Antibody mutations against a DUF4258 domain-containing protein

A tyrosine, set in a strand between a valine and an arginine, marks one face of this DUF4258 domain-containing protein from Microbacteriaceae. Helices and loops nearby supply a mixture of charged and nonpolar side chains. The binder was an antibody Fv, its VH and VL each numbered sequentially. All structures and effects described here were predicted by computation and judged at the interface, not measured.

Target sequence: MEIRPSARKHGISDADIRHAIRHPRVYREVERDGDPQILIIGPAHDGRFLEIVIVPADGPTRVIHADNLRPKWYDLI

Starting design: VH: DVKLVESGGGLVKLGGSLKLSCAASGFTLSSYLMSWVRQTPEKRLELVAVIFPVEGIIYYPDTVKGRFTISRDNAQNTLYLQMSSLKSEDTALYYCARARSGVSIVPAYWGQGTTLTVSS VL: DVVMTQTPLSLPVSLGDQASISCRSSQSLLSRRSNTPLHWYLQKPGQSPKLLIYKVSNRESGVPDRFSGSGSGTDFTLKISRVEAEDLGVYFCSQDRLVDQTFGGGTKLEIK

The starting design, which had no reliable pose on the target, served as the first running best. Below, residues marked VH or VL belong to the antibody, and unmarked ones to the target.

1. The first trial combined VL R33->K in CDR-L1 with VL D96->S in CDR-L3, neither old residue having a dependable contact. Predicted binding was unchanged, and the starting design stayed. The lysine found no steady partner, and the serine only brushed R28.

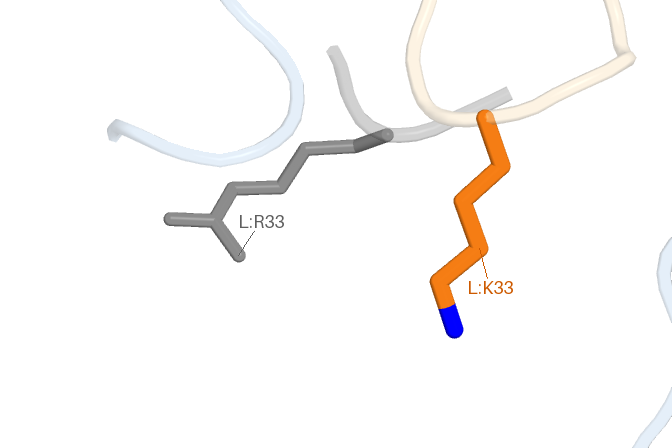
VL R33->K, with the old binder overlaid on the new pose and no target residue near enough to draw; close-ups show old side chains gray, new ones orange and target residues blue. Each close-up shows one of several predicted models, with close polar atoms joined by dashes; a bond that most other predictions lack is treated as absent in the text.

2. VL P37->E in CDR-L1 was paired with VL K55->Y in CDR-L2, again with no established contacts to lose. The pair scored level with the running best and was set aside. The pose remained too uncertain to interpret.

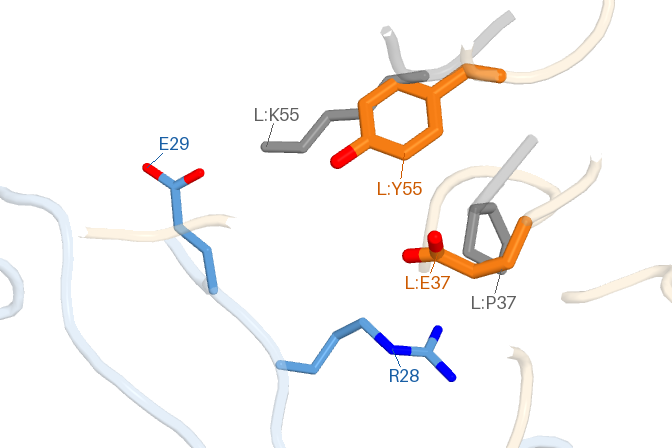
VL P37->E and VL K55->Y, with target R28 and E29.

3. VL S31->N replaced a CDR-L1 serine whose place on the target was undefined. The mutation was predicted to be tolerated but was not kept. The asparagine rested against L76, apparently to little effect.

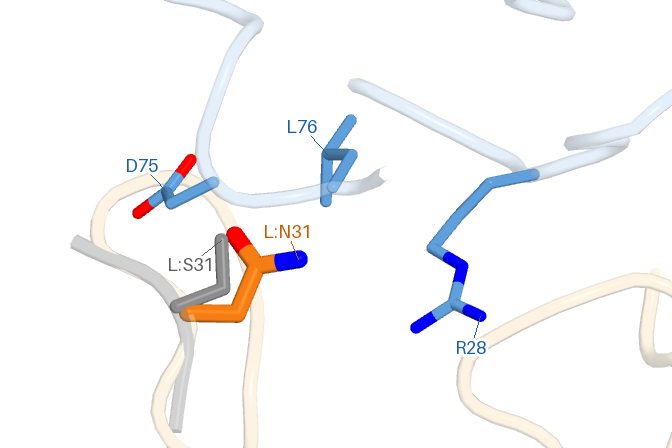
VL S31->N, with target R28, D75 and L76.

4. VH Y32->H exchanged a CDR-H1 tyrosine, also without a reliable contact, for a smaller ring. Predicted binding was improved, and this became the running best. The histidine formed a hydrogen bond to D58. An imidazole is a good donor for a carboxylate, and this pairing may have helped settle the pose.

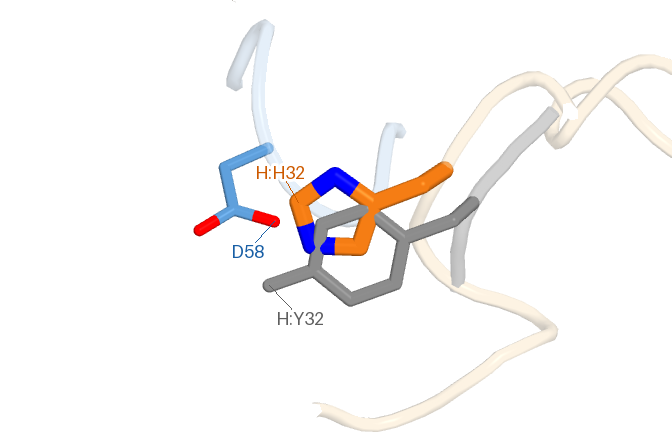
VH Y32->H, with target D58.

5. VH L33->F in CDR-H1 came together with VL R33->K. The leucine had packed against Y27, while the arginine had grazed K72 and D75. The pair was predicted to be damaging and was dropped. The pose became uncertain again. The larger ring may have crowded Y27, but the lysine, although tolerated earlier in another background, could not be excluded as a cause.

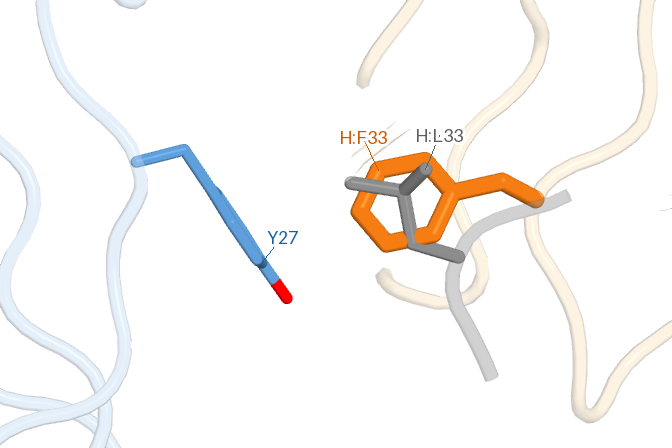
VH L33->F, with target Y27.

6. VH P53->M removed a CDR-H2 proline that lay against Y27 and P60. The variant scored below the running best and was discarded. Methionine touched G59 and P60 but left Y27, and neighboring VH V54 lost Y27 and I54. VL R33 also came close to the like-charged K72. Proline's rigid ring probably helped hold the loop in its packing position.

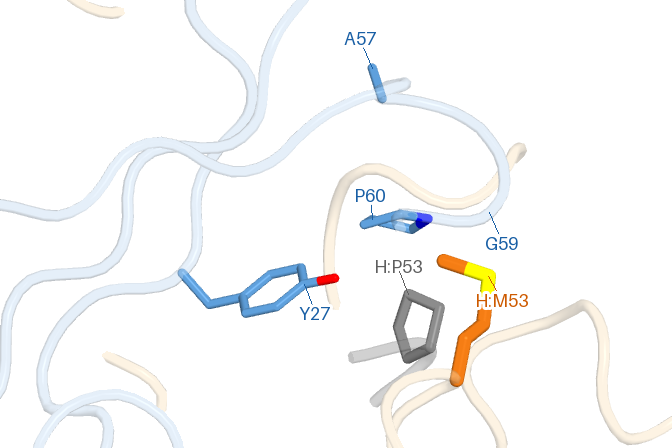
VH P53->M, with target Y27, A57, G59 and P60.

7. VL R33->Y was combined with VL D100->N in CDR-L3. The arginine had barely reached K72 and D75, and the aspartate had no steady contact. Predicted affinity increased greatly, and both mutations were carried forward. Neither new side chain held a steady contact, so direct interactions did not explain the gain. Elsewhere, VL V99 came to pack against Y27 and VH S101 hydrogen-bonded to E29, while VL R32 and VL R97 lost contacts with D75 and I77, respectively. Removing the charges may have allowed a better seating.

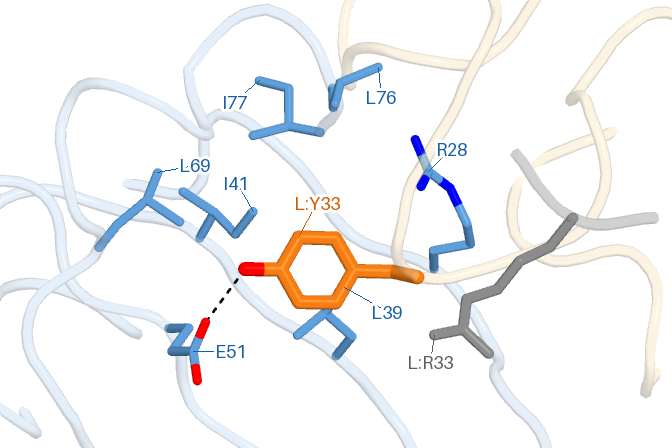
VL R33->Y, with the old binder overlaid on the new pose, and target residues including R28, L76 and I77.

8. VH P53->A accompanied VH S101->N in CDR-H3. The proline now touched Y27 and P60 only lightly, and the serine bonded to E29. Predicted binding was reduced, so the running best stood. Neither replacement kept a steady contact, and VH V54 again lost Y27. That repeated loss suggested a shaping role for the proline, though the serine mutation may also have contributed.

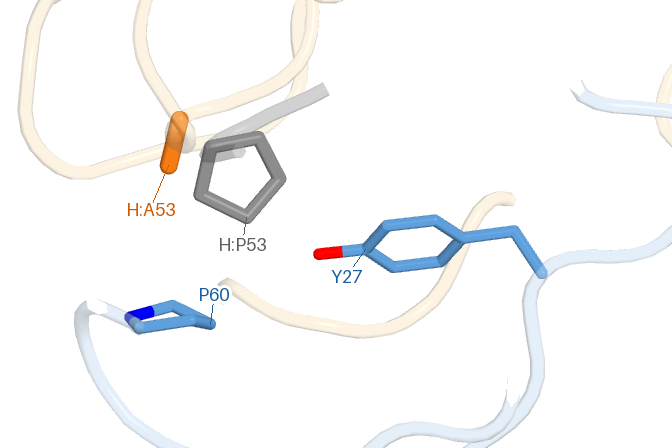
VH P53->A, with target Y27 and P60.

9. VH I57->V shortened a CDR-H2 side chain that packed against I21, R22 and P24. The mutation was predicted to be advantageous and entered the running best. Valine retained I21 and P24 and released R22. VL S34 gained packing against R28 and VL L98 against I77, although the VH S101 bond to E29 disappeared. The smaller branch perhaps let the antibody settle more closely elsewhere.

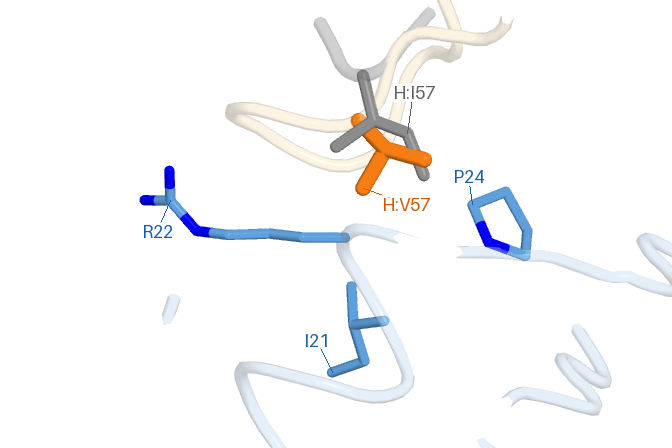
VH I57->V, with target I21, R22 and P24.

10. VH G102->T in CDR-H3 was paired with VL S34->L in CDR-L1. The glycine backbone had hydrogen-bonded to E29, and the serine had rested against R28. The pair scored above the running best and replaced it. Threonine both packed against and hydrogen-bonded to D58, while leucine spread across R28, V30, W73 and L76. VH V103 gained E29 and A57, though VH L33 left Y27. A hydroxyl suits a carboxylate and leucine suits a largely nonpolar patch, so either mutation could have helped.

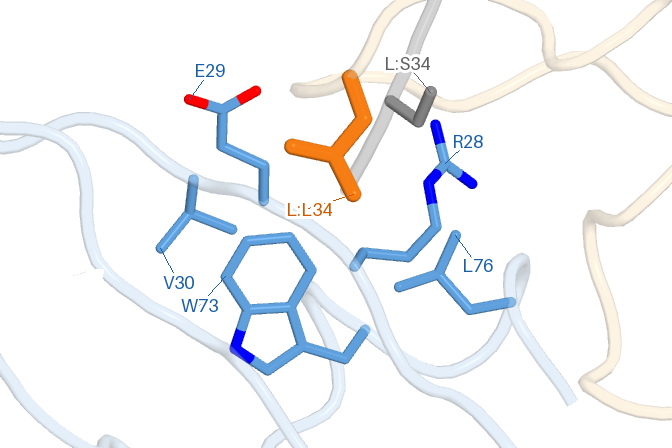
VL S34->L, with target R28, V30, W73 and L76.

11. VH F52->R put a charge in place of a CDR-H2 ring that packed against Y27. Predicted affinity decreased sharply, and the mutation was rejected. Arginine still lay against Y27, but CDR-H3 contacts shifted, with VH I105 losing Y27 and VH V103 losing A57. A flexible, charged side chain was probably a poor substitute for the ring in this nonpolar cluster.

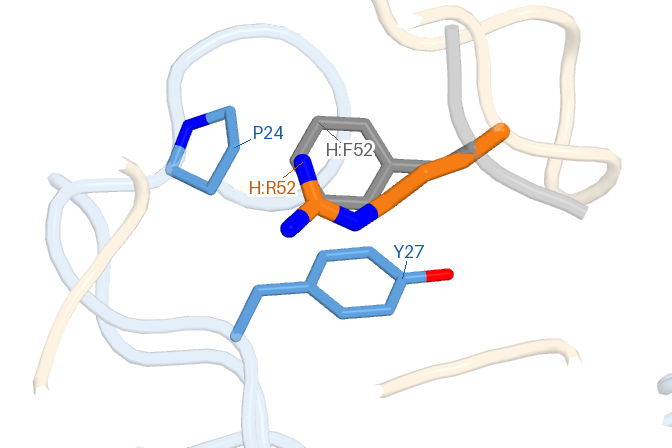
VH F52->R, with target P24 and Y27.

12. VH I105->L in CDR-H3 was joined by VL L34->W. The isoleucine had packed against Y27, and the leucine against R28, V30, W73 and L76. The combination was predicted to be damaging and was not retained. Both replacements kept those partners, adding R28 and L39 respectively, and VL D96 gained a salt bridge to R28. However, VH V54 lost I54, VH T102 stopped packing against D58, and VL R32 lost its backbone bond to D75. The bulky indole may have displaced the antibody, but its effect was not isolated.

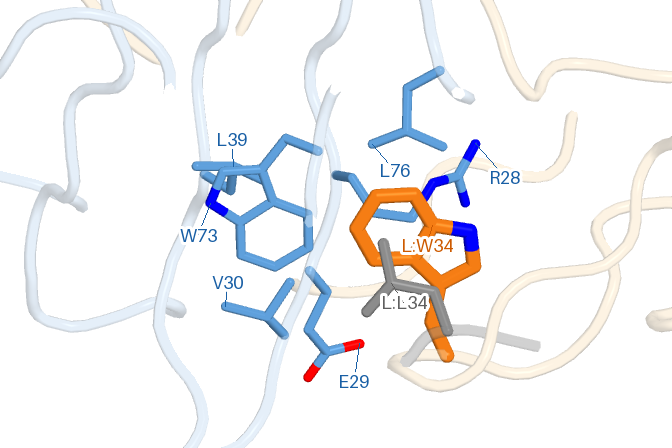
VL L34->W, with target R28, V30, L39, W73 and L76.

13. VH I58->L moved the branch point of a CDR-H2 side chain that skimmed R22 and P24. Predicted binding was unchanged, and isoleucine stayed. Leucine made the same faint contacts, as might be expected at the edge of an interface.

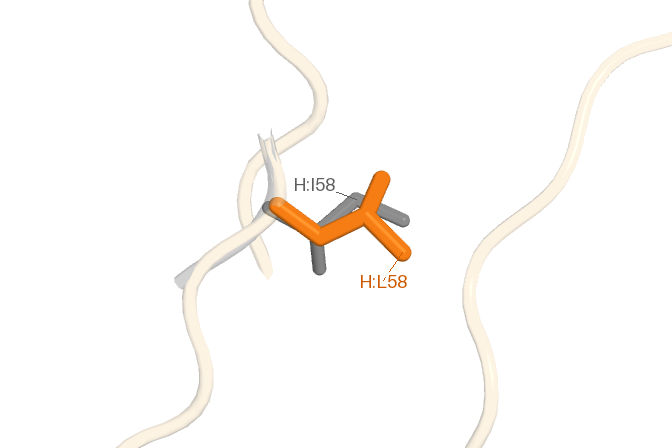
VH I58->L, with no target residue near enough to draw.

14. VH I105->Q and VL L34->T introduced polar groups where the old residues had packed against Y27 and against R28, V30, W73 and L76, respectively. The pair was predicted to be tolerated, without displacing the running best. Glutamine hydrogen-bonded to the Y27 backbone, while threonine bonded to R28 and still touched W73. These bonds plausibly compensated for the lost packing.

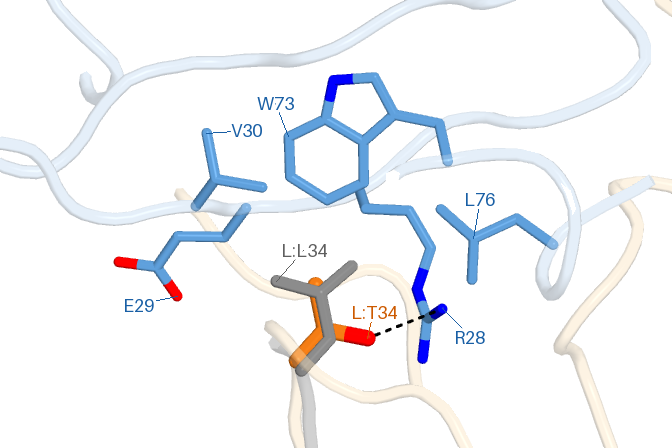
VL L34->T, with target R28, V30, W73 and L76.

15. VL V99->T altered a CDR-L3 valine that packed along P24, R25, V26 and Y27 and made a backbone-to-backbone hydrogen bond with R25. The variant scored below the running best and was dropped. Threonine preserved that bond and added hydrogen bonds to the backbone of this stretch, but packed only against P24. VH T102 also lost its packing against D58. The new bonds apparently did not repay the cost of burying a hydroxyl and losing nonpolar contact.

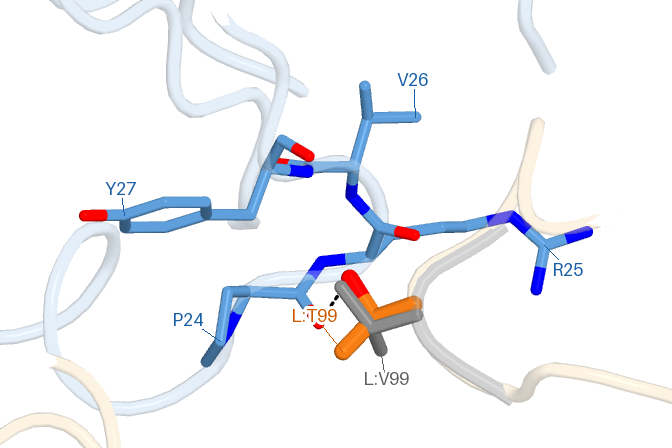
VL V99->T, with target P24, R25, V26 and Y27.

16. VH G56->Q in CDR-H2 was combined with VL V99->F. The glycine had just reached R22, and the valine had lain along P24 to Y27. Predicted binding was greatly reduced, and neither mutation was kept. No reliable pose remained. Phenylalanine may have been too large for so close an approach to the strand, or the loop may have needed glycine's flexibility.

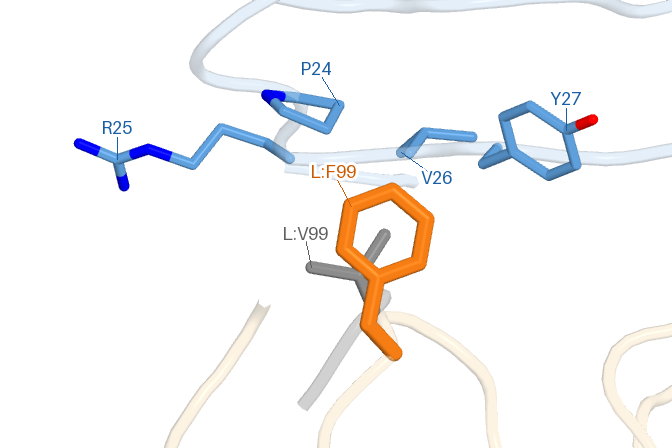
VL V99->F, with target P24, R25, V26 and Y27.

The overall best was the design from trial 10, carrying VH Y32->H, VH I57->V, VH G102->T, VL R33->Y, VL S34->L and VL D100->N. It scored far above the start and had a confidently predicted interface.

Final design: VH: DVKLVESGGGLVKLGGSLKLSCAASGFTLSSHLMSWVRQTPEKRLELVAVIFPVEGVIYYPDTVKGRFTISRDNAQNTLYLQMSSLKSEDTALYYCARARSTVSIVPAYWGQGTTLTVSS VL: DVVMTQTPLSLPVSLGDQASISCRSSQSLLSRYLNTPLHWYLQKPGQSPKLLIYKVSNRESGVPDRFSGSGSGTDFTLKISRVEAEDLGVYFCSQDRLVNQTFGGGTKLEIK

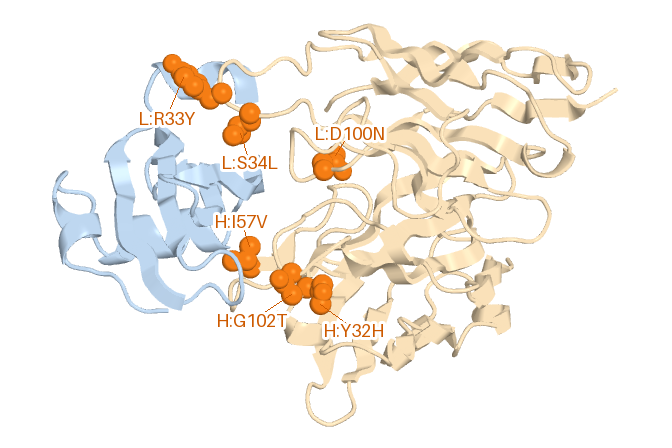
The final complex, with the target pale blue, the binder pale orange and side chains that differ from the start as orange spheres.

The predictions favored a nonpolar surround for Y27, supplied by VH F52, VH V54, VH I105 and VL V99, with the last also bonding to the R25 backbone. They favored proline at VH 53 beside P60, and valine over isoleucine at VH 57 against I21 and P24. D58 suited a hydrogen-bonding partner, first VH H32 and finally VH T102. Around W73, the best design placed VL Y33 and VL L34, although both arrived in paired mutations, and threonine at VL 34 was tolerated alongside VH Q105.

The predictions argued against arginine at VH 52, a hydroxyl at VL 99 and replacing VH P53. Less certainly, because other mutations came with them, they disfavored larger aromatic side chains at VH 33, VL 34 and VL 99. Overall, they favored compact packing along the Y27 strand over added bulk or hydrogen bonds gained at its expense.